# Editing a nanobody against a RelE/ParE family toxin

The starting design is a 123-residue nanobody that sits on a mostly helical face of its target, a type II toxin-antitoxin system RelE/ParE family toxin from Chromatiaceae. Every structure and binding effect here is inferred by computation, not observed.

Target sequence: MRVHWHPSARDEADLAAAFYQRQREGLGRRFLDSLDDAVARASARPGIYPTLAPGIRKCRLKTFPYALVFRGEREIQILAVMHARRTPDYWRNRA

Starting design: QVQLQESGGGLVQAGGSLRLSCAASGRLLSFRAMGWFRQAPGKEREFVTAINESLDPINYADSVKGRFTISRDNAKNTAYLQMNSLKPEDTAVYYCAGSVVYRAERRSEYVYWGQGTQVTVSS

Modelled complex:
């Protein structure tokens, strides 16, 4: 399984984890664990997740208001770690 | 699951050297920073040093400057602490930690922690 991260998507993940860690010790770790779970689910069965645009899908994190925006099937590219309240197409220039 | 595992601790005479290692496993992304903290009996855990993903040291505690050197192998997800000219006051449990903050110096910025390795420096 090969997973590639757009640099901005990695930045979003790191910023979210840092935000939660500032709220409470241990919460940043819980966010990152939830993120890793979502990446694993998207990688294992990418085709079951709803499409945002041609070839681009969304996988929601459990317990946190974020989703992975990704493309690919055998090799997955993470385009965004998107908060539920962001406009849904801000990541388009990363594709 | 993410794990940080320290090794290389032990008993050494004052003036001696030790090299600590911290291997990170179970995470898809590398840490923006990896750091070393230490805790002596009856004291709070204190920052020793850290290194970012670009292999630049972030800082060294004043008490270890010139004696300790941090390094990192990104391919192995491992950080190292070379400890030279050891003093009895360096005696502590040394903890490895990982952060998503590029210039993390504060304990609160570290999200994953190892179990610690004892370093004892006898006079």
């Amino acid at each position: 399984m090969r997973v590639h991260w757009h640099p901005s998507a990695r930045d979003e993940a790191d910023l979210a984890a840092a935000f939660y860690q500032r709220q409470r010790e241990g919460l940043g770790r819980r966010f990152l664990d939830s993120l890793d779970d979502a990446v694993a689910r998207a990688s294992a069965r990418p085709g079951i997740y709803p499409t945002l645009a041609p070839g681009i899908r969304k996988c929601r994190l459990k317990t946190f208001p974020y989703a992975l925006v990704f493309r690919g099937e055998r090799e997955i590219q993470i385009l965004a770690v998107m908060h539920a309240r962001r406009t849904p197409d801000y990541w388009r220039n990363r594709a | 699951q993410v794990q940080l595992q320290e090794s290389g601790g032990g008993l050494v005479q004052a003036g001696g050297s030790l090299r600590l290692s911290c291997a990170a496993s179970g995470r898809l992304l590398s840490f923006r920073a990896m750091g070393w903290f230490r805790q002596a009996p009856g004291k709070e855990r204190e920052f020793v040093t850290a290194i970012n993903e670009s292999l630049d040291p972030i800082n060294y505690a004043d008490s270890v400057k010139g004696r300790f050197t941090i390094s990192r192998d990104n391919a192995k997800n491992t950080a190292y602490l070379q400890m030279n000219s050891l003093k009895p006051e360096d005696t502590a449990v040394y903890y490895c930690a990982g952060s998503v903050v590029y210039r993390a110096e504060r304990r609160s910025e570290y999200v994953y922690w190892g179990q610690g390795t004892q370093v004892t420096v006898s006079s």

Numbering runs sequentially along each chain, without an antibody scheme. The binder's CDR1 reaches from the target's Trp5, Arg10, Asp11 and Asp14 across to Leu32 and Val39. CDR2 adds a salt bridge to Arg10, while CDR3 lies along helical residues from Asp14 to Asp33.

Each mutant is built from the running best and compared with it. Edits always name binder residues.

## 1. Val101Ile, Val111Phe

Q: In CDR3, Val101 grazes the target's Ala18, and Val111 rests on its Gln21 and Gly28. What does enlarging both do?

A: Predicted affinity rises, and both edits carry forward. Ile101 packs on the target's Ala18, while Phe111 covers Ala17, Gln21, Gly28, Arg29 and Leu32. The binder's Val100 trades the target's Ala17 and Ala18 for Leu32. Small alanine and glycine residues probably leave room for larger nonpolar groups, though neither edit is tested alone.

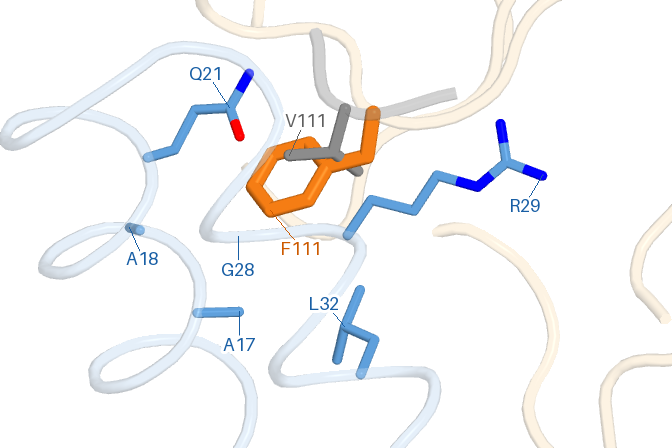
Val111Phe, with the old side chain gray, the new one orange, and the target's Ala17, Ala18, Gln21, Gly28, Arg29 and Leu32 blue. These views use one predicted model apiece and draw its polar contacts as dashes; the text counts only contacts that most of the models share.

## 2. Arg27Trp, Ser30Asp, Tyr112Phe

Q: Arg27 brushes the target's Leu32 and Asp36, Ser30's backbone hydrogen-bonds to Arg10, and Tyr112 lies on Arg29 and Leu32 while hydrogen-bonding to Asp33. How do these replacements fare?

A: They give a predicted loss. Trp27 packs widely on the target and hydrogen-bonds to Asp36, and Asp30 keeps the backbone bond. However, Phe112 cannot bond to the target's Asp33, and the Glu53 salt bridge to Arg10 and Val100's contact with Leu32 disappear. The added packing apparently fails to offset the other changes.

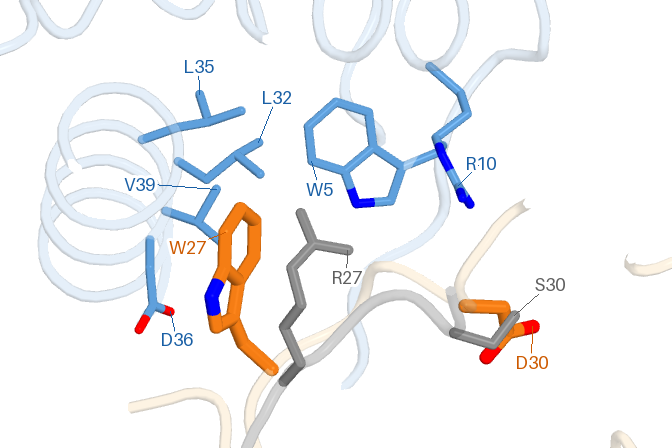
Arg27Trp and Ser30Asp beside the target's Trp5, Arg10, Leu32, Leu35, Asp36 and Val39.

## 3. Glu53Arg, Ile101Gly

Q: Glu53 in CDR2 pairs with the target's Arg10, and Ile101 packs on its Ala18. What follows a charge reversal and a side-chain removal?

A: Predicted affinity falls sharply, and no reliable binding arrangement emerges. Arg53 might repel the target's Arg10, while glycine gives up packing and may loosen CDR3.

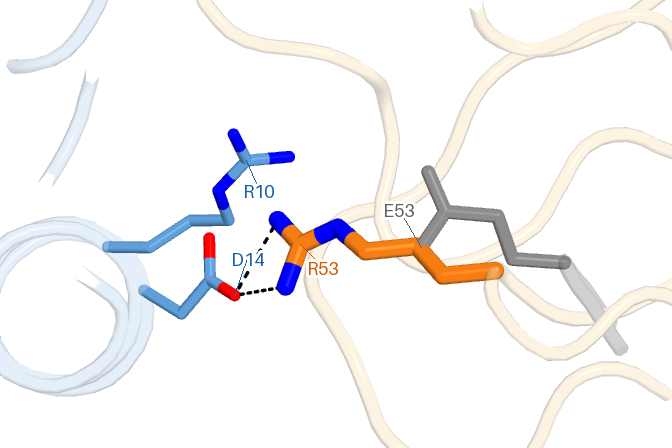
Glu53Arg with the target's Arg10 and Asp14.

## 4. Ser30Ala, Val100Pro

Q: Ser30 bonds to the target's Arg10 through its backbone, and Val100 touches Asp14 and Leu32. How do alanine and proline compare?

A: The result is a predicted loss. Both new residues keep those contacts, which therefore do not explain it. Proline may constrain CDR3 awkwardly.

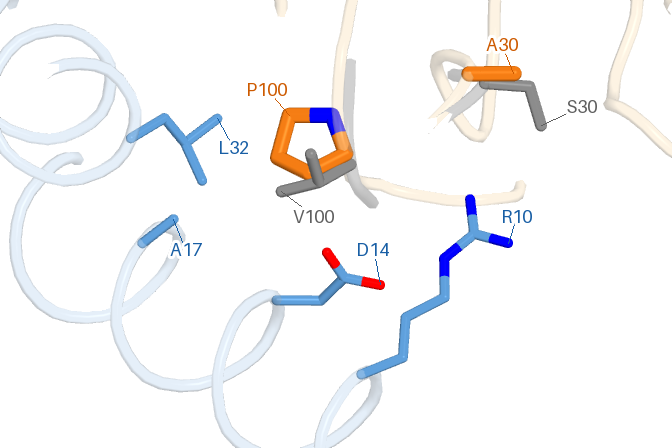
Val100Pro and Ser30Ala near the target's Arg10, Asp14, Ala17 and Leu32.

## 5. Arg32Tyr

Q: The binder's Arg32, in CDR1, forms salt bridges with the target's Asp11 and Asp14 but lies against the like-charged Arg10. What does tyrosine do here?

A: It brings a large predicted loss. Tyr32 packs on and hydrogen-bonds to the target's Asp14, but a neutral ring cannot form salt bridges. Pairing with the aspartates seems to outweigh any repulsion from Arg10.

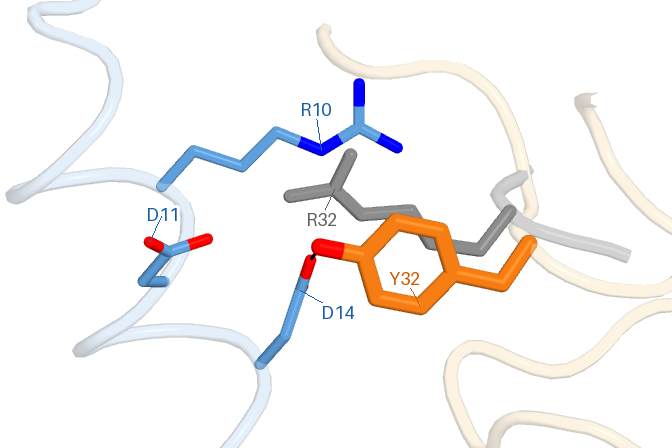
Arg32Tyr facing the target's Arg10, Asp11 and Asp14.

## 6. Leu29Thr, Tyr110Ser, Tyr112Gln

Q: Leu29 packs on the target's Trp5 and Arg10, Tyr110 skims Gln21, and Tyr112 meets Arg29, Leu32 and Asp33. What happens with smaller polar residues?

A: Predicted affinity falls steeply, and the binder cannot be placed with confidence. Losing nonpolar surface from both CDR1 and CDR3 is a plausible cause, but the edits cannot be separated.

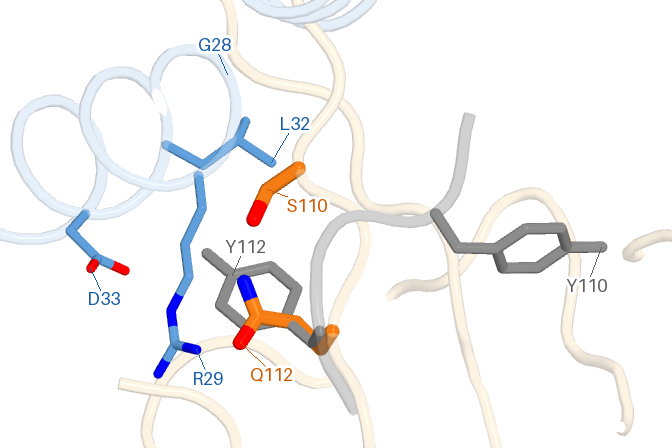
Tyr112Gln and Tyr110Ser, overlaid on the earlier design's pose, with the target's Gly28, Arg29, Leu32 and Asp33.

## 7. Arg32Pro

Q: Arg32 bridges the target's Asp11 and Asp14. What is the effect of proline?

A: A large predicted loss follows. Pro32 only grazes the target's Arg10 and Asp14. The binder's Leu29 also leaves Trp5, and Tyr112 loses its bond to Asp33. Proline removes the charge and may distort CDR1 too.

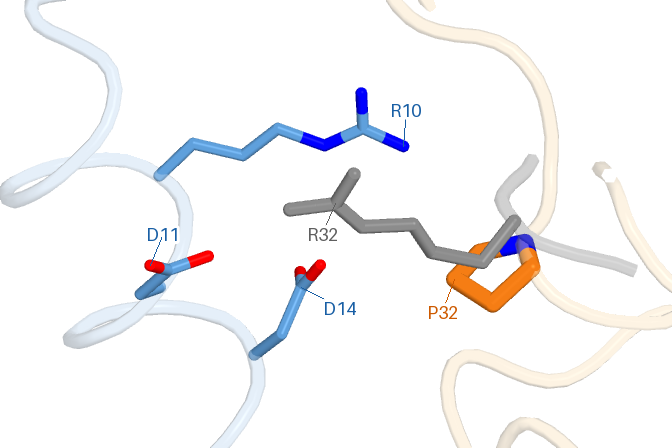
Arg32Pro beside the target's Arg10, Asp11 and Asp14.

## 8. Arg27Phe, Arg32Asn

Q: Arg27 lightly touches the target's Leu32 and Asp36, while Arg32 pairs with Asp11 and Asp14. What if both become neutral?

A: Predicted affinity falls a long way. Phe27 packs on the target's Leu32, and Asn32 hydrogen-bonds to Arg10 and Asp14. The binder's Leu28 and Ser30 add contacts, but Glu53 loses its salt bridge. As with tyrosine at binder position 32, neutral hydrogen bonds seem a poor substitute for charge pairing.

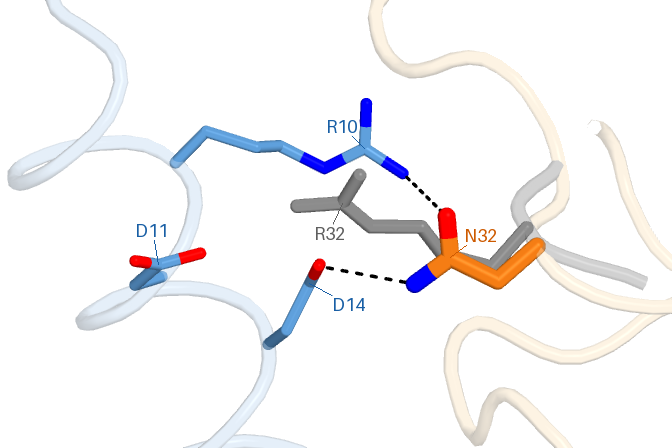
Arg32Asn with the target's Arg10, Asp11 and Asp14.

## 9. Leu29Pro, Ser30Ala, Val100Leu

Q: Leu29 rests on the target's Trp5 and Arg10, Ser30's backbone bonds to Arg10, and Val100 touches Asp14 and Leu32. How does this mutant compare?

A: It shows a predicted loss, and the binder docks differently. Pro29 now brushes the target's Arg29, Asp33 and Asp36, Ala30 has no lasting contact, and Leu100 moves onto Gln21, Gly28 and Leu32. The shift may reflect CDR1 losing its hold around Trp5 and Arg10.

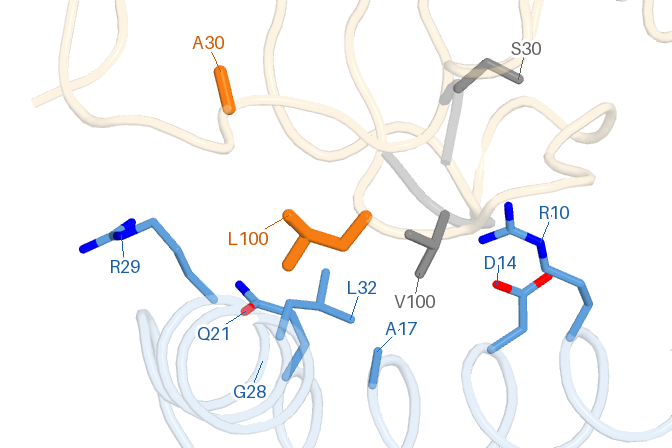
Val100Leu and Ser30Ala with target residues including Arg10, Asp14, Gln21, Gly28 and Leu32.

## 10. Asp56Arg, Val100Tyr, Phe111Val

Q: Asp56 in CDR2 has no stable target contact, Val100 touches the target's Asp14 and Leu32, and Phe111 fills the patch around Gly28. What do these edits do together?

A: The predicted loss is large, with no dependable model of the complex. Val111 gives up the ring's coverage, and Tyr100 may crowd the interface. The starting design docks with Val111, so that edit alone is unlikely to explain everything.

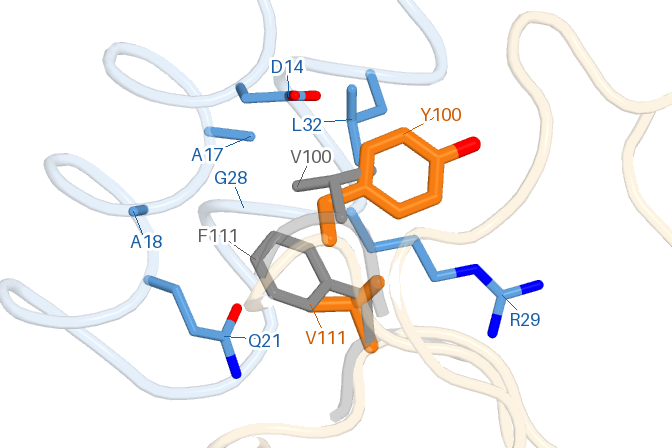
Phe111Val and Val100Tyr among target residues including Asp14, Ala17, Gln21, Gly28 and Leu32.

## 11. Tyr112Lys

Q: Tyr112 packs on the target's Arg29 and Leu32 and hydrogen-bonds to Asp33. How does a positive charge fare here?

A: Predicted affinity falls sharply. Lys112 forms a salt bridge with the target's Asp33 and still touches Arg29, but leaves Leu32. The binder's Arg27 picks up Ala40. Positive charge beside the target's Arg29 may cost more than the bridge returns.

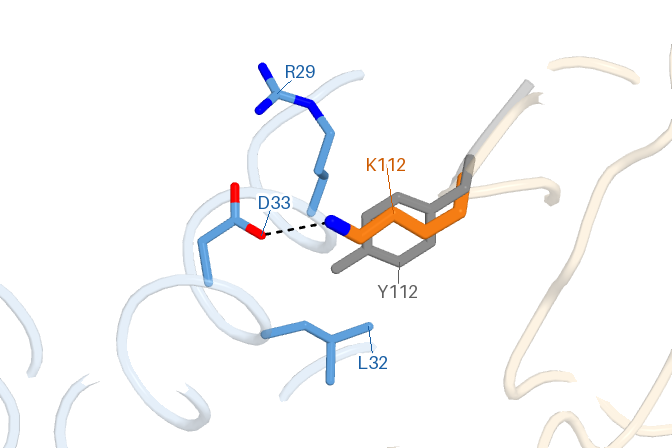
Tyr112Lys next to the target's Arg29, Leu32 and Asp33.

## 12. Arg27Lys, Leu28Pro

Q: In CDR1, Arg27 skims the target's Leu32 and Asp36, and Leu28 packs on Val39. What do lysine and proline change?

A: This mutant has a large predicted loss. Neither new residue stays in touch with the target, and Tyr112's bond to the target's Asp33 goes too. Proline may reshape the loop while removing its nonpolar contact with Val39.

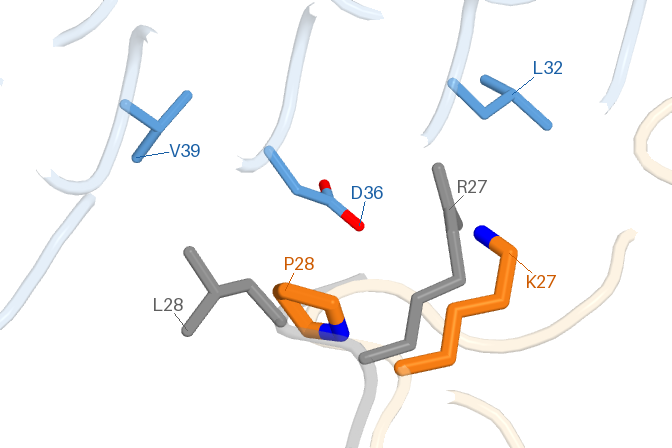
Arg27Lys and Leu28Pro near the target's Leu32, Asp36 and Val39.

## 13. Leu28Tyr

Q: Leu28 packs on the target's Val39. What happens with an aromatic ring there?

A: A predicted gain makes this the running best. Tyr28 spreads over the target's Val3, Asp36, Val39 and Ala40, and Ser30 adds a hydrogen bond to Arg10. The ring probably covers this largely nonpolar patch, where strand meets helix, more fully than leucine does.

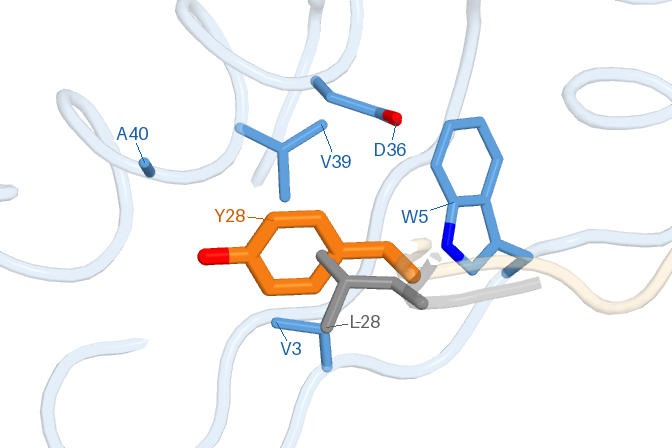
Leu28Tyr with the target's Val3, Trp5, Asp36, Val39 and Ala40.

## 14. Arg107Ala

Q: Arg107 in CDR3 makes only glancing contact with Glu25, in a target loop. What does trimming it do?

A: Predicted affinity is essentially unchanged, and the running best keeps arginine. Ala107 has no steady contact, suggesting that this peripheral charge pairing contributes little.

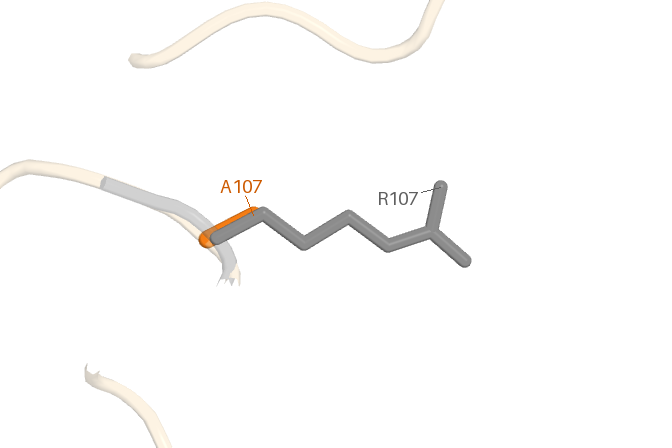
Arg107Ala, with no target residue near enough to be drawn.

## 15. Ala33Val, Tyr110Phe, Tyr112Asp

Q: Ala33 in CDR1 has no lasting target contact, Tyr110 grazes the target's Gln21, and Tyr112 meets Arg29, Leu32 and Asp33. How does this combination fare?

A: Predicted affinity rises, and all three edits carry forward. Val33 still makes no steady contact, Phe110 still grazes the target's Gln21, and Asp112 merely brushes Arg29. The new bonds appear elsewhere: the binder's Arg27 forms a salt bridge with Asp33 and hydrogen-bonds to Leu32's backbone, while Tyr28's backbone bonds to Asp36. Glu53 loses its bridge to Arg10.

Removing tyrosine may let Arg27 reach the target's Asp33, and aspartate may suit nearby Arg29 better than lysine does. No mutant isolates the responsible edit.

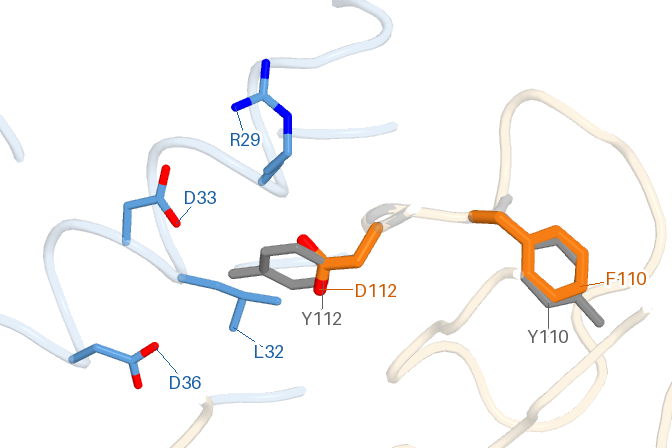
Tyr112Asp and Tyr110Phe with the target's Arg29, Leu32, Asp33 and Asp36.

## 16. Ile101Leu, Phe111Asn

Q: Ile101 touches the target's Ala18, and Phe111 covers Ala17, Gln21, Gly28, Arg29 and Leu32. What do leucine and asparagine do?

A: They produce a large predicted loss. Leu101 keeps the target's Ala18, but Asn111 retains only Leu32. The missing ring is the likelier cause, although both positions change together.

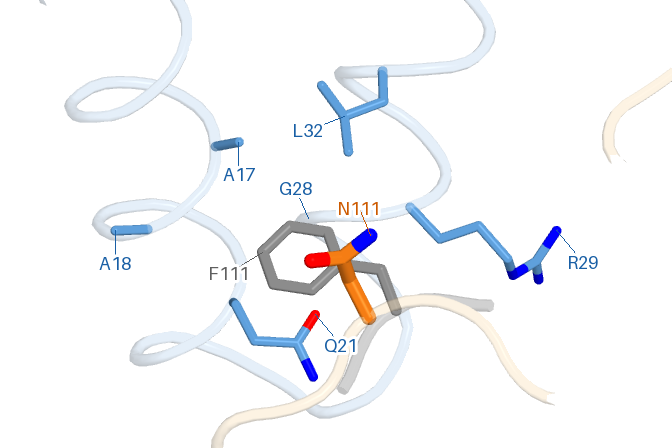
Phe111Asn beside the target's Ala17, Ala18, Gln21, Gly28, Arg29 and Leu32.

## 17. Val100Met

Q: Val100 packs on the target's Asp14 and Leu32. How does a longer, flexible side chain compare?

A: Predicted affinity holds about level, so valine stays. Met100 touches the same residues, while the binder's Leu29 loses contact with the target's Leu35 and Ser30 drops a hydrogen bond to Arg10. The extra length seems tolerated but unrewarded.

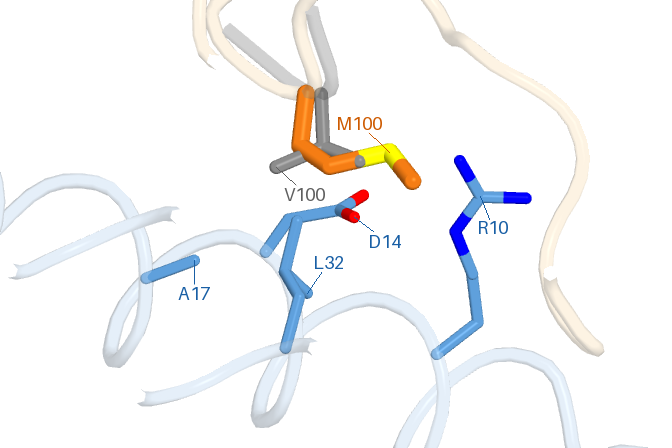
Val100Met near the target's Arg10, Asp14, Ala17 and Leu32.

## The final design and what the target wants

The overall best is mutant 15, carrying Leu28Tyr, Ala33Val, Val101Ile, Tyr110Phe, Val111Phe and Tyr112Asp. It shows a large predicted gain over the start, and its interface is modelled with confidence.

Final design: QVQLQESGGGLVQAGGSLRLSCAASGRYLSFRVMGWFRQAPGKEREFVTAINESLDPINYADSVKGRFTISRDNAKNTAYLQMNSLKPEDTAVYYCAGSVIYRAERRSEFFDWGQGTQVTVSS

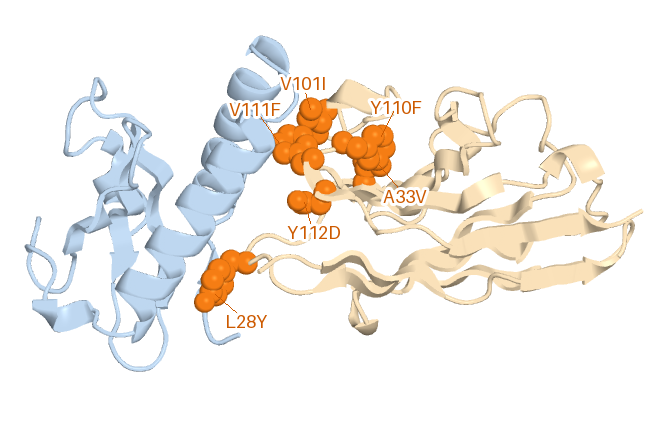
The final complex, with the target pale blue, the binder pale orange, and side chains that differ from the start as orange spheres.

The predictions favor a binder with aromatic rings on two target patches: Tyr28 over Val3, Asp36, Val39 and Ala40, and Phe111 over Ala17, Gln21, Gly28, Arg29 and Leu32. Aliphatic side chains complete the packing, with Leu29 on the target's Trp5, Arg10 and Leu35, Ile101 on Ala18, and valine or methionine at position 100 on Asp14 and Leu32.

They also favor arginine facing the target's aspartates. The clearest case is the binder's Arg32 at Asp11 and Asp14, while Arg27 pairs with Asp33 and Asp36 in the final model. Ser30 adds hydrogen bonds to the target's Arg10. The binder's Arg107 and the Glu53 salt bridge appear dispensable.

The predictions weigh against neutral replacements for the binder's Arg32 and against lysine at position 112. Mutants that shrink Phe111, reverse Glu53's charge or put proline into the contacting loops also lose predicted affinity, though mostly alongside other edits. An added contact is favored only when the rest of the interface can accommodate it.